Nanobody design against an Alba-like domain protein

The target is the DNA/RNA-binding protein Alba-like domain-containing protein from Spizellomycetales: MEKYRRTAVGEEAEGDTAAENEIRISSHGKIRTYVAQILGLLKEGKHVVIIGKGKTINKAVTVAEIAKRRLDGKVKQDTDICSVEATDVWDPIEEDLDRLLVTRHLPCIKLTLHMVDS

The starting nanobody, numbered sequentially along its chain, is: QVQLQESGGGLVQAGGSLRLSCAASGSDISNLPVGWYRQAPGKQREFVAISYGGRTIYAGSVKGRFTISRDNAKNTVYLQMNSLEPEDTAVYYCNVIVGDDEYWGQGTQVTVSA

Backbone model:
């Protein structure tokens, strides 16, 4: 790819608006913000789905562990690991070349938390 | 100051075994999730395994061959790699988050020859 540079990383999927109970972990998001969101939803009796992709998997797990500790272990976790497609955009640095779209597979973790019987 | 140091990499023939270590200093990681990642030349860094809360999760490509373990007295996490294949050739990194801060080691090279 000497004649190209990557101009978009396909970690952001179409339909980036998360569902009300879905928390998508980003590299730049703050753990304490995610934890506060999780605790709020769980105290309302809702379940929470935490999503981490690629390098954010540890962060997703970390956020879930903090939330469980804050609730004294009264939370049950279901864990699913999967693969999602990500498409990267490579733009040419030379005038006569076309844009390239490169599809790759990215590991994804989904952590579903819910309160254990009240 | 939190620091992670990976070790145990090297050259091994296919079918062989290696044990990687991730030694932490500056913070106790006994109760923190610790992840292993790897990066082959020309590829993106990919998830290998994570240990958290008495649980472990492995990428499908390494499940059954790789095992995470911990020695909390040494503040160290291990990755036992068995039945190594040429496709396992990569730089292996460990990763931990303390507070809001993410830490990565420098990486250790694993090379599996046919």

All structures and effects on binding here come from a prediction model and are presumably sensible estimates, but none is a measurement.

The first variant, Ile50Pro with Gly53Thr, has higher predicted affinity than the starting design. Both mutations lie in the binder's CDR2. Ile50 rests against target Asn58 and Val61, whereas the smaller proline keeps only Val61. Thr53 grazes target Glu65, as the glycine did. Elsewhere, binder Pro33 gains a backbone hydrogen bond to target Asn58, and binder Asp100 meets target Lys30. Less bulk at position 50 may let the nanobody settle better against this helix, though neither mutation is tested alone. This variant becomes the template.

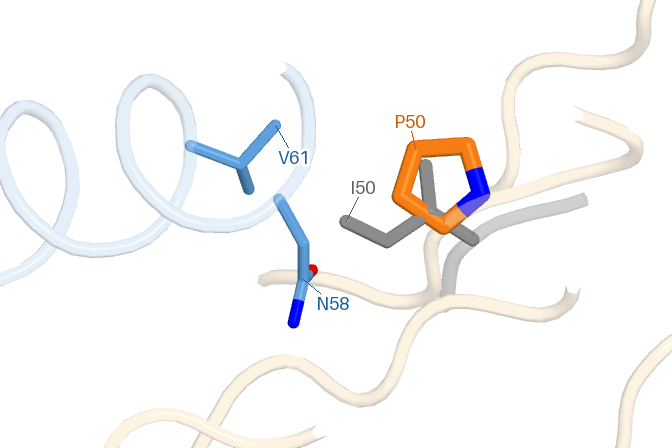
Binder Ile50Pro beside target Asn58 and Val61, with the old side chain gray, the new one orange and target residues blue. The close-ups each come from a single predicted structure, whose polar contacts are dashed; the text goes by what most predictions agree on, which may be fewer bonds.

The binder carrying Ile57Trp and Asn95Thr falls far short of the template in predicted binding. Binder Ile57, in CDR2, lies on a strand surface formed by target Thr79, Ile81 and Ile109, while Asn95, in CDR3, hydrogen bonds to target Asn58. The variant has no reliable placement, so its contacts cannot be read. Tryptophan may be too large for that surface, or threonine too short to reach Asn58. The template stays.

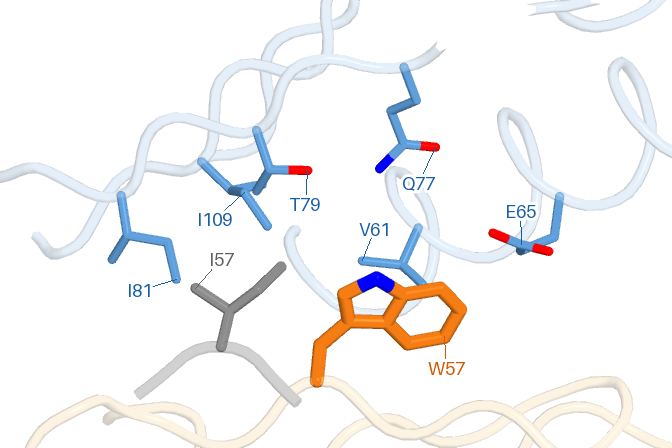
Binder Ile57Trp near target Thr79, Ile81 and Ile109.

Pro50Val with Asn95Gln is predicted to help binding. Binder Val50 touches target Val61 as the proline did, and Gln95 preserves the hydrogen bonding to target Asn58. The binder loses the bond from Pro33 to target Asn58 and the contact from Ile57 to target Thr79, so the contacts do not explain the gain. Valine generally suits a strand better than proline, and the longer amide may reach its partner more comfortably. Both mutations join the template.

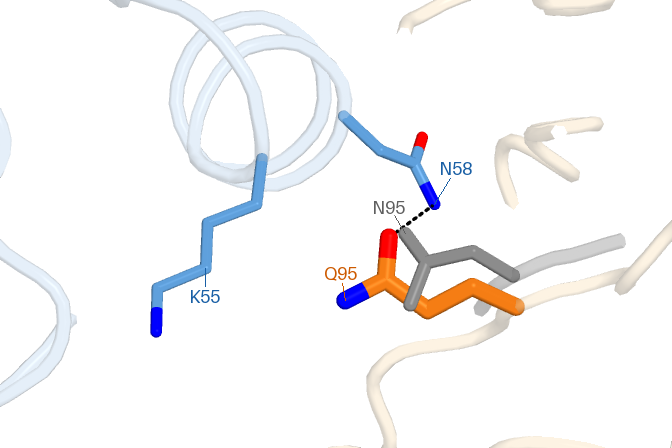
Binder Asn95Gln with target Lys55 and Asn58.

Checked in silico, Asn31Thr with Val50Ile looks like a downgrade. Binder Asn31, in CDR1, has a backbone hydrogen bond with target Arg69, which threonine only brushes. Ile50 restores the original contact with target Asn58 alongside Val61. That extra contact brings no net benefit, consistent with a preference for a smaller residue at 50, although the change at 31 could also be responsible. Neither mutation is kept.

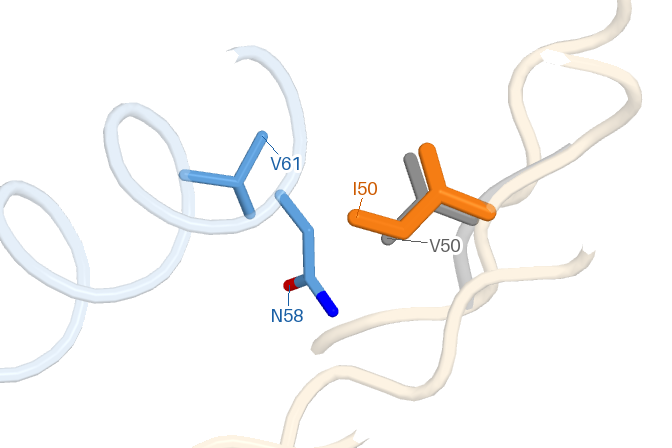
Binder Val50Ile against target Asn58 and Val61.

For Pro33Ser with Asp100Lys, predicted affinity is far lower than the template's. Binder Pro33, in CDR1, covers target Val61 and Thr62. Binder Asp100, in CDR3, touches target Lys30, hydrogen bonds to the backbone of Ile31 and forms a salt bridge with Arg32. The model cannot place the variant with confidence. Lysine would bring positive charge to an already positive patch, and serine would give up proline's rigidity and nonpolar surface. Either could be costly, and both are dropped.

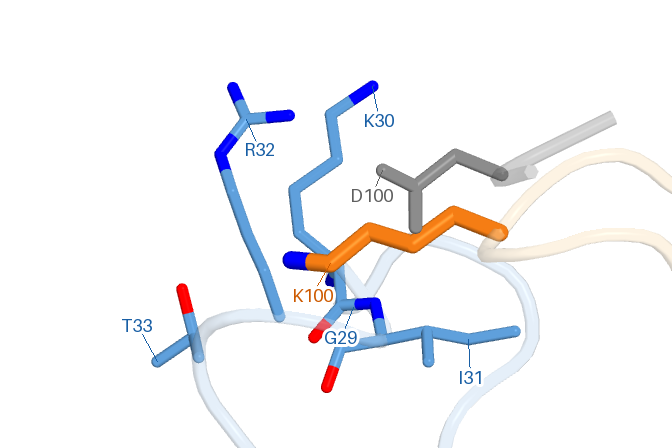
Binder Asp100Lys, laid onto the earlier design's pose, near target Lys30, Ile31 and Arg32.

With Arg55Gly and Thr56Ser, the binder is expected to outperform the template. Both sit in CDR2, where Arg55 only skims target Thr79 and Thr56 has no lasting target contact. Neither replacement holds a contact of its own, but neighboring binder Ile57 regains target Thr79. In the starting design, Arg55 lies near the like charge of target Lys68, so removing it may ease repulsion, or the smaller residues may simply let the loop relax. The pair is carried forward.

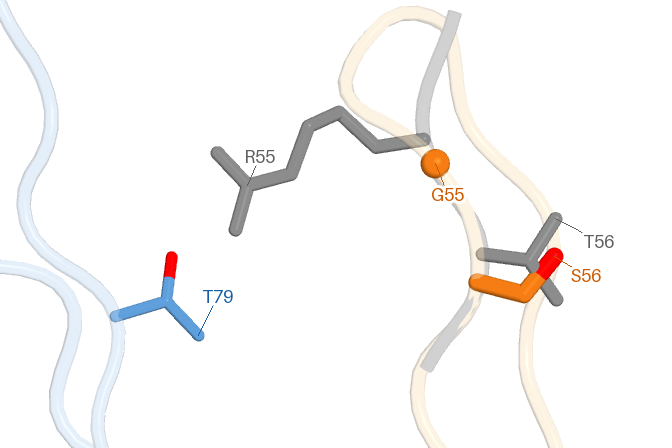
Binder Arg55Gly and Thr56Ser near target Thr79.

Tyr52Leu with Glu102His is predicted to hurt binding badly. In CDR2, leucine touches the same target residues as Tyr52, namely Val61 and Glu65. In CDR3, Glu102 lightly contacts target Ser27 and Lys59, and histidine retains only the latter. Binder Ile97 also loses target Thr62. These changes look small for so large a drop. The broad aromatic ring may cover the helix better than leucine, or the negative charge near Lys59 may matter. The template is unchanged.

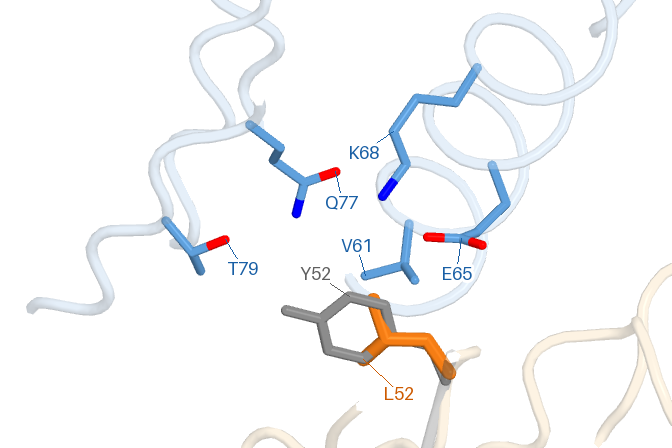
Binder Tyr52Leu with target Val61, Glu65 and Lys68.

In the model, Asn31Trp with Val50Glu looks like a severe downgrade. The template's backbone bond from binder Asn31 to target Arg69 and its contact from Val50 to target Val61 cannot be followed, because the variant has no dependable pose. Glutamate would press a charge against a nonpolar valine, which is usually unfavorable, and tryptophan adds considerable bulk in CDR1. Both are discarded.

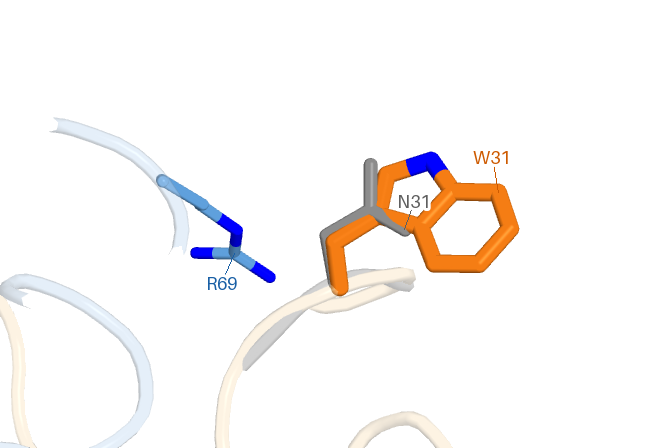
Binder Asn31Trp, laid onto the earlier design's pose, near target Arg69.

The variant with Leu32Met and Val34Ala has lower predicted affinity. These CDR1 residues are marginal to the interface. Leu32 grazes target Arg69 and methionine makes no persistent contact, while position 34 only skims target Asn58 before and after. Binder Gln95 gains packing against Asn58, but binder Ile57 loses target Ile81. The original residues may support the loop's shape, which would make their effect indirect. They remain in the template.

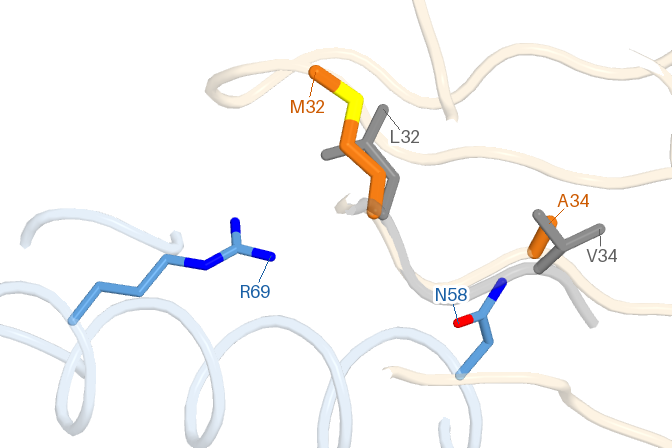
Binder Val34Ala and Leu32Met near target Asn58 and Arg69.

A binder bearing Ile97Val and Asp100Leu substantially underperforms the template in the prediction. In CDR3, Ile97 lies against target Lys59 and Thr62, and valine trades Lys59 for Ile31. Asp100, now without its earlier salt bridge, still touches target Lys30 and bonds to the backbone of Ile31. Leucine leans on Ile31 and Arg32, but its side chain cannot hydrogen bond. Binder Glu102 gains a salt bridge to target Lys59, and Val50 and Gln95 add packing with target Asn58, while binder Ile57 loses target Thr79. The missing bond at 100 is a plausible cause, and the variant is set aside.

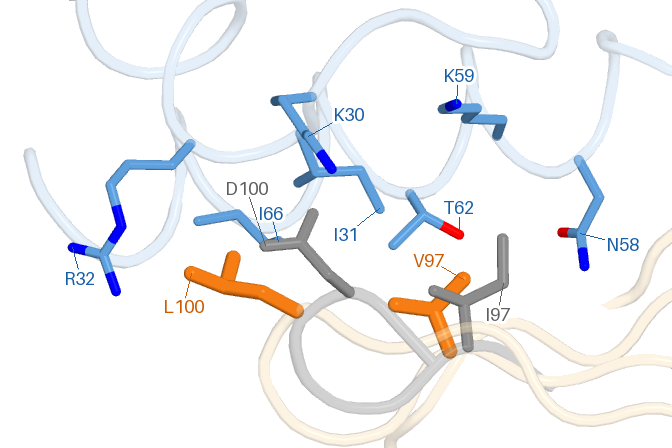
Binder Asp100Leu and Ile97Val with target Lys30, Ile31, Arg32, Lys59 and Thr62.

Leu32Phe with Gly35Ile is computed to weaken binding. Binder Phe32 loses the faint contact with target Arg69. At the end of CDR1, Gly35 hardly reaches target Asn58, whereas isoleucine presses against target Ile57 and Asn58. Binder Thr53 gains a backbone bond to target Glu65, but framework Tyr37 loses both its packing and its hydrogen bond with Asn58, and Ile97 shifts from target Thr62 toward Asn58. The new side chain probably occupies space that Asn58 needs, though position 32 may contribute. The template holds.

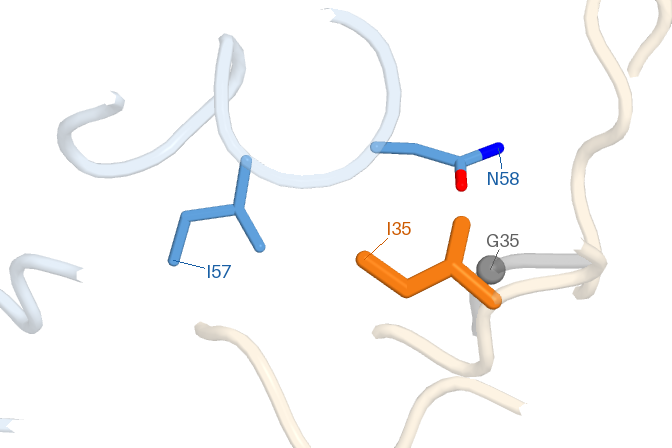
Binder Gly35Ile against target Ile57 and Asn58.

Computationally, Val96His with Asp100Val looks like a large step down. In CDR3, histidine loses the slight contact of Val96 with target Asn58. Val100 touches target Arg32 but gives up Lys30 and the bond to the Ile31 backbone. Binder Val50 and Ile57 lose target Val61 and Thr79, respectively, while Glu102 again pairs with target Lys59. The resemblance to Asp100Leu suggests that a nonpolar residue fits poorly at 100, even with that salt bridge gained. Neither mutation is adopted.

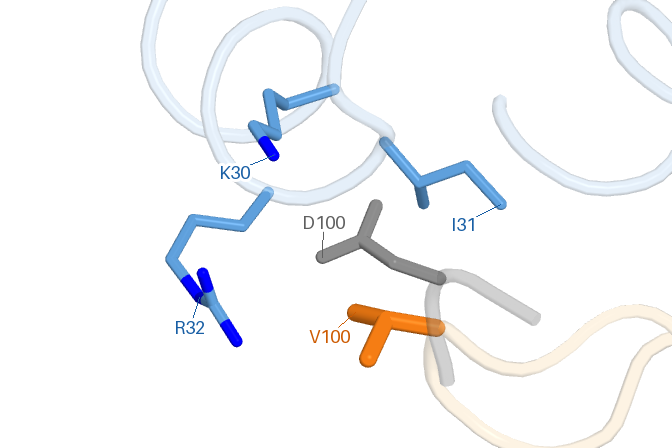
Binder Asp100Val beside target Lys30, Ile31 and Arg32.

Ile57Asn with Tyr58Asp has predicted affinity similar to the template's. Binder Asn57 only skims target Thr79, Ile81 and Ile109, which isoleucine packs against, and binder position 58 grazes Ile81 either way. The contacts do not explain why this is tolerated. That packing may be dispensable, or the aspartate may compensate on a target rich in positive charges. The template is retained.

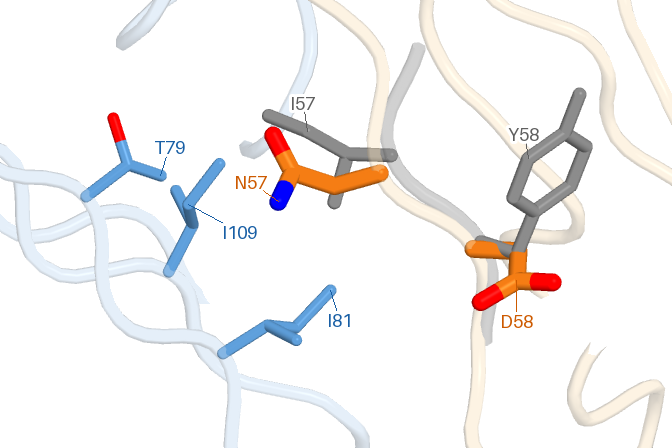
Binder Ile57Asn and Tyr58Asp near target Thr79, Ile81 and Ile109.

Carrying Asn31Ser and Asp100Gln, the binder roughly matches the template in modelled binding. Binder Ser31 loses the backbone bond to target Arg69, so that bond appears nonessential. Gln100 exchanges contact with target Lys30 for Ile31 and keeps the hydrogen bond to the Ile31 backbone. Alongside the leucine and valine variants, this suggests that accepting a hydrogen bond matters more at 100 than having a negative charge. The template does not change.

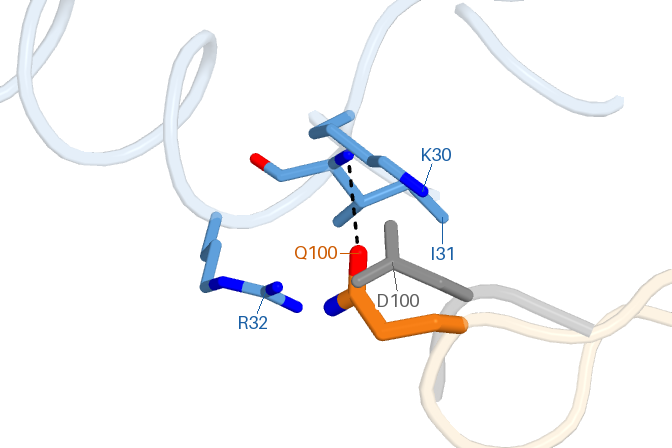
Binder Asp100Gln with target Lys30, Ile31 and Arg32.

Ile57Thr with Ile97Glu is predicted to impair binding. Binder Thr57 keeps target Ile81 but loses Thr79 and Ile109. Glu97 retains target Lys59 and Thr62 and adds Ile31, yet forms no salt bridge with the lysine. Binder Val50 also picks up target Asn58. Since asparagine at 57 is tolerated in the earlier pair, the likelier cost is an unpaired charge among the largely nonpolar contacts of position 97. Both mutations are left out.

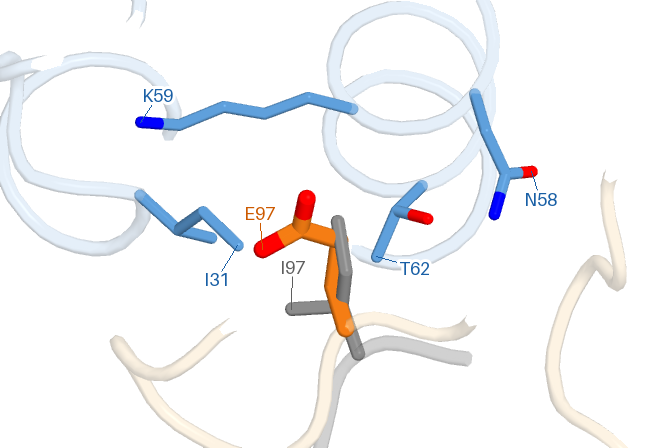
Binder Ile97Glu among target Ile31, Asn58, Lys59 and Thr62.

Evaluated by computer, Asn31Gln with Tyr52Val looks like a downgrade. Binder Gln31 preserves the backbone bond to target Arg69. Val52 keeps target Val61 but no longer reaches Glu65, and binder Ile97 loses target Thr62, as it does in the Tyr52Leu variant. This recurrence suggests that the tyrosine helps seat the nanobody along the helix, although neither replacement is isolated. The template stands.

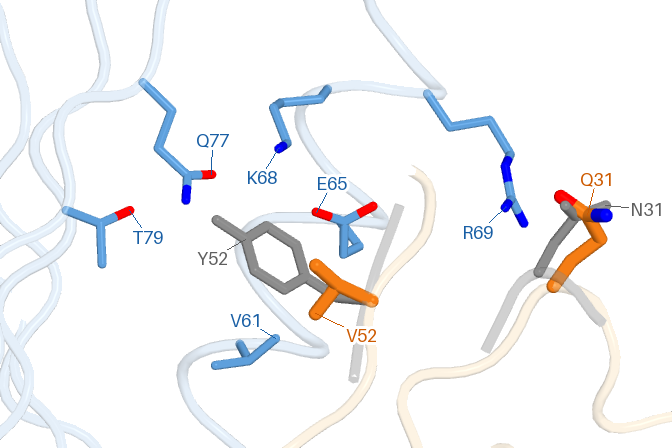
Binder Tyr52Val and Asn31Gln with target Val61, Glu65 and Arg69.

For Thr53His with Ile97Gln, expected affinity is lower than the template's. Binder Thr53 by now hydrogen bonds to target Glu65, which histidine merely brushes. Gln97 touches target Ile31, Lys59 and Thr62, just as glutamate does. Binder Gln95 gains packing with target Asn58, but Tyr37 loses it, and Pro33 loses target Glu65. Both the missing hydrogen bond and the added polarity at 97 could contribute, and neither mutation is kept.

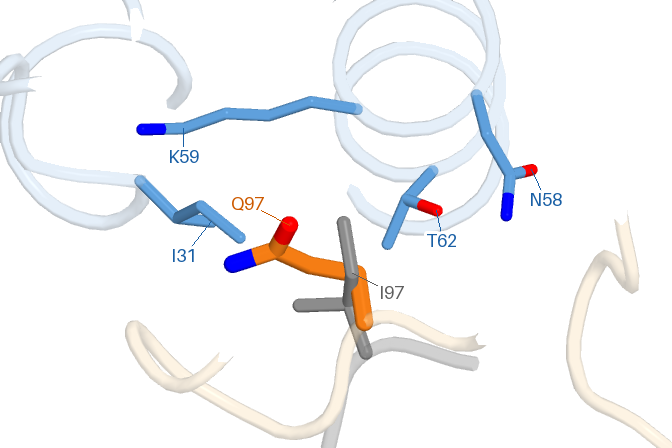
Binder Ile97Gln among target Ile31, Asn58, Lys59 and Thr62.

The best design is the template established by Arg55Gly and Thr56Ser, which also carries Ile50Val, Gly53Thr and Asn95Gln. It is predicted to bind far better than the starting design, with a confidently modelled interface.

Its sequence is: QVQLQESGGGLVQAGGSLRLSCAASGSDISNLPVGWYRQAPGKQREFVAVSYTGGSIYAGSVKGRFTISRDNAKNTVYLQMNSLEPEDTAVYYCQVIVGDDEYWGQGTQVTVSA

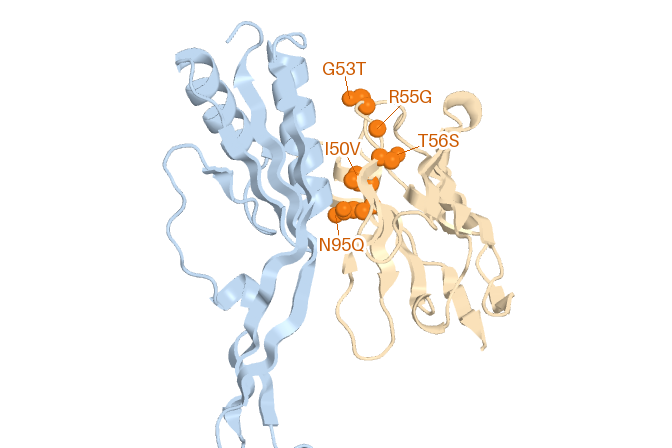
The final complex, with the target pale blue, the binder pale orange and side chains that differ from the start as orange spheres.

The predictions favor a binder that follows the target helix from Lys55 to Arg69, with polar partners for Asn58 and nonpolar cover for Val61 and Thr62. Binder Tyr37 and an amide at 95 hydrogen bond to Asn58, with Gly35 leaving room. The cover comes from binder Pro33, a compact nonpolar residue at 50, the aromatic Tyr52 and Ile97, while the hydroxyl of Thr53 meets target Glu65.

At the edges, the predictions favor aspartate or glutamine at binder position 100 to engage the backbone of target Ile31, and small uncharged residues at binder positions 55 and 56. Framework Phe47 contacts target Ile57 and Pro107, and framework Gln44 bonds to target Arg104, though neither is varied. Binder Ile57 covers target Thr79, Ile81 and Ile109 but appears replaceable in some contexts, as does binder Asn31.

On the binder, the predictions argue against lysine or nonpolar residues at 100, charge or extra bulk at 50, smaller aliphatic residues at 52, polar residues at 97, bulk at 35, tryptophan at 31 or 57, and disturbing Leu32 or Pro33. Every variant pairs two mutations, so these preferences are inferences, firmest where different variants agree.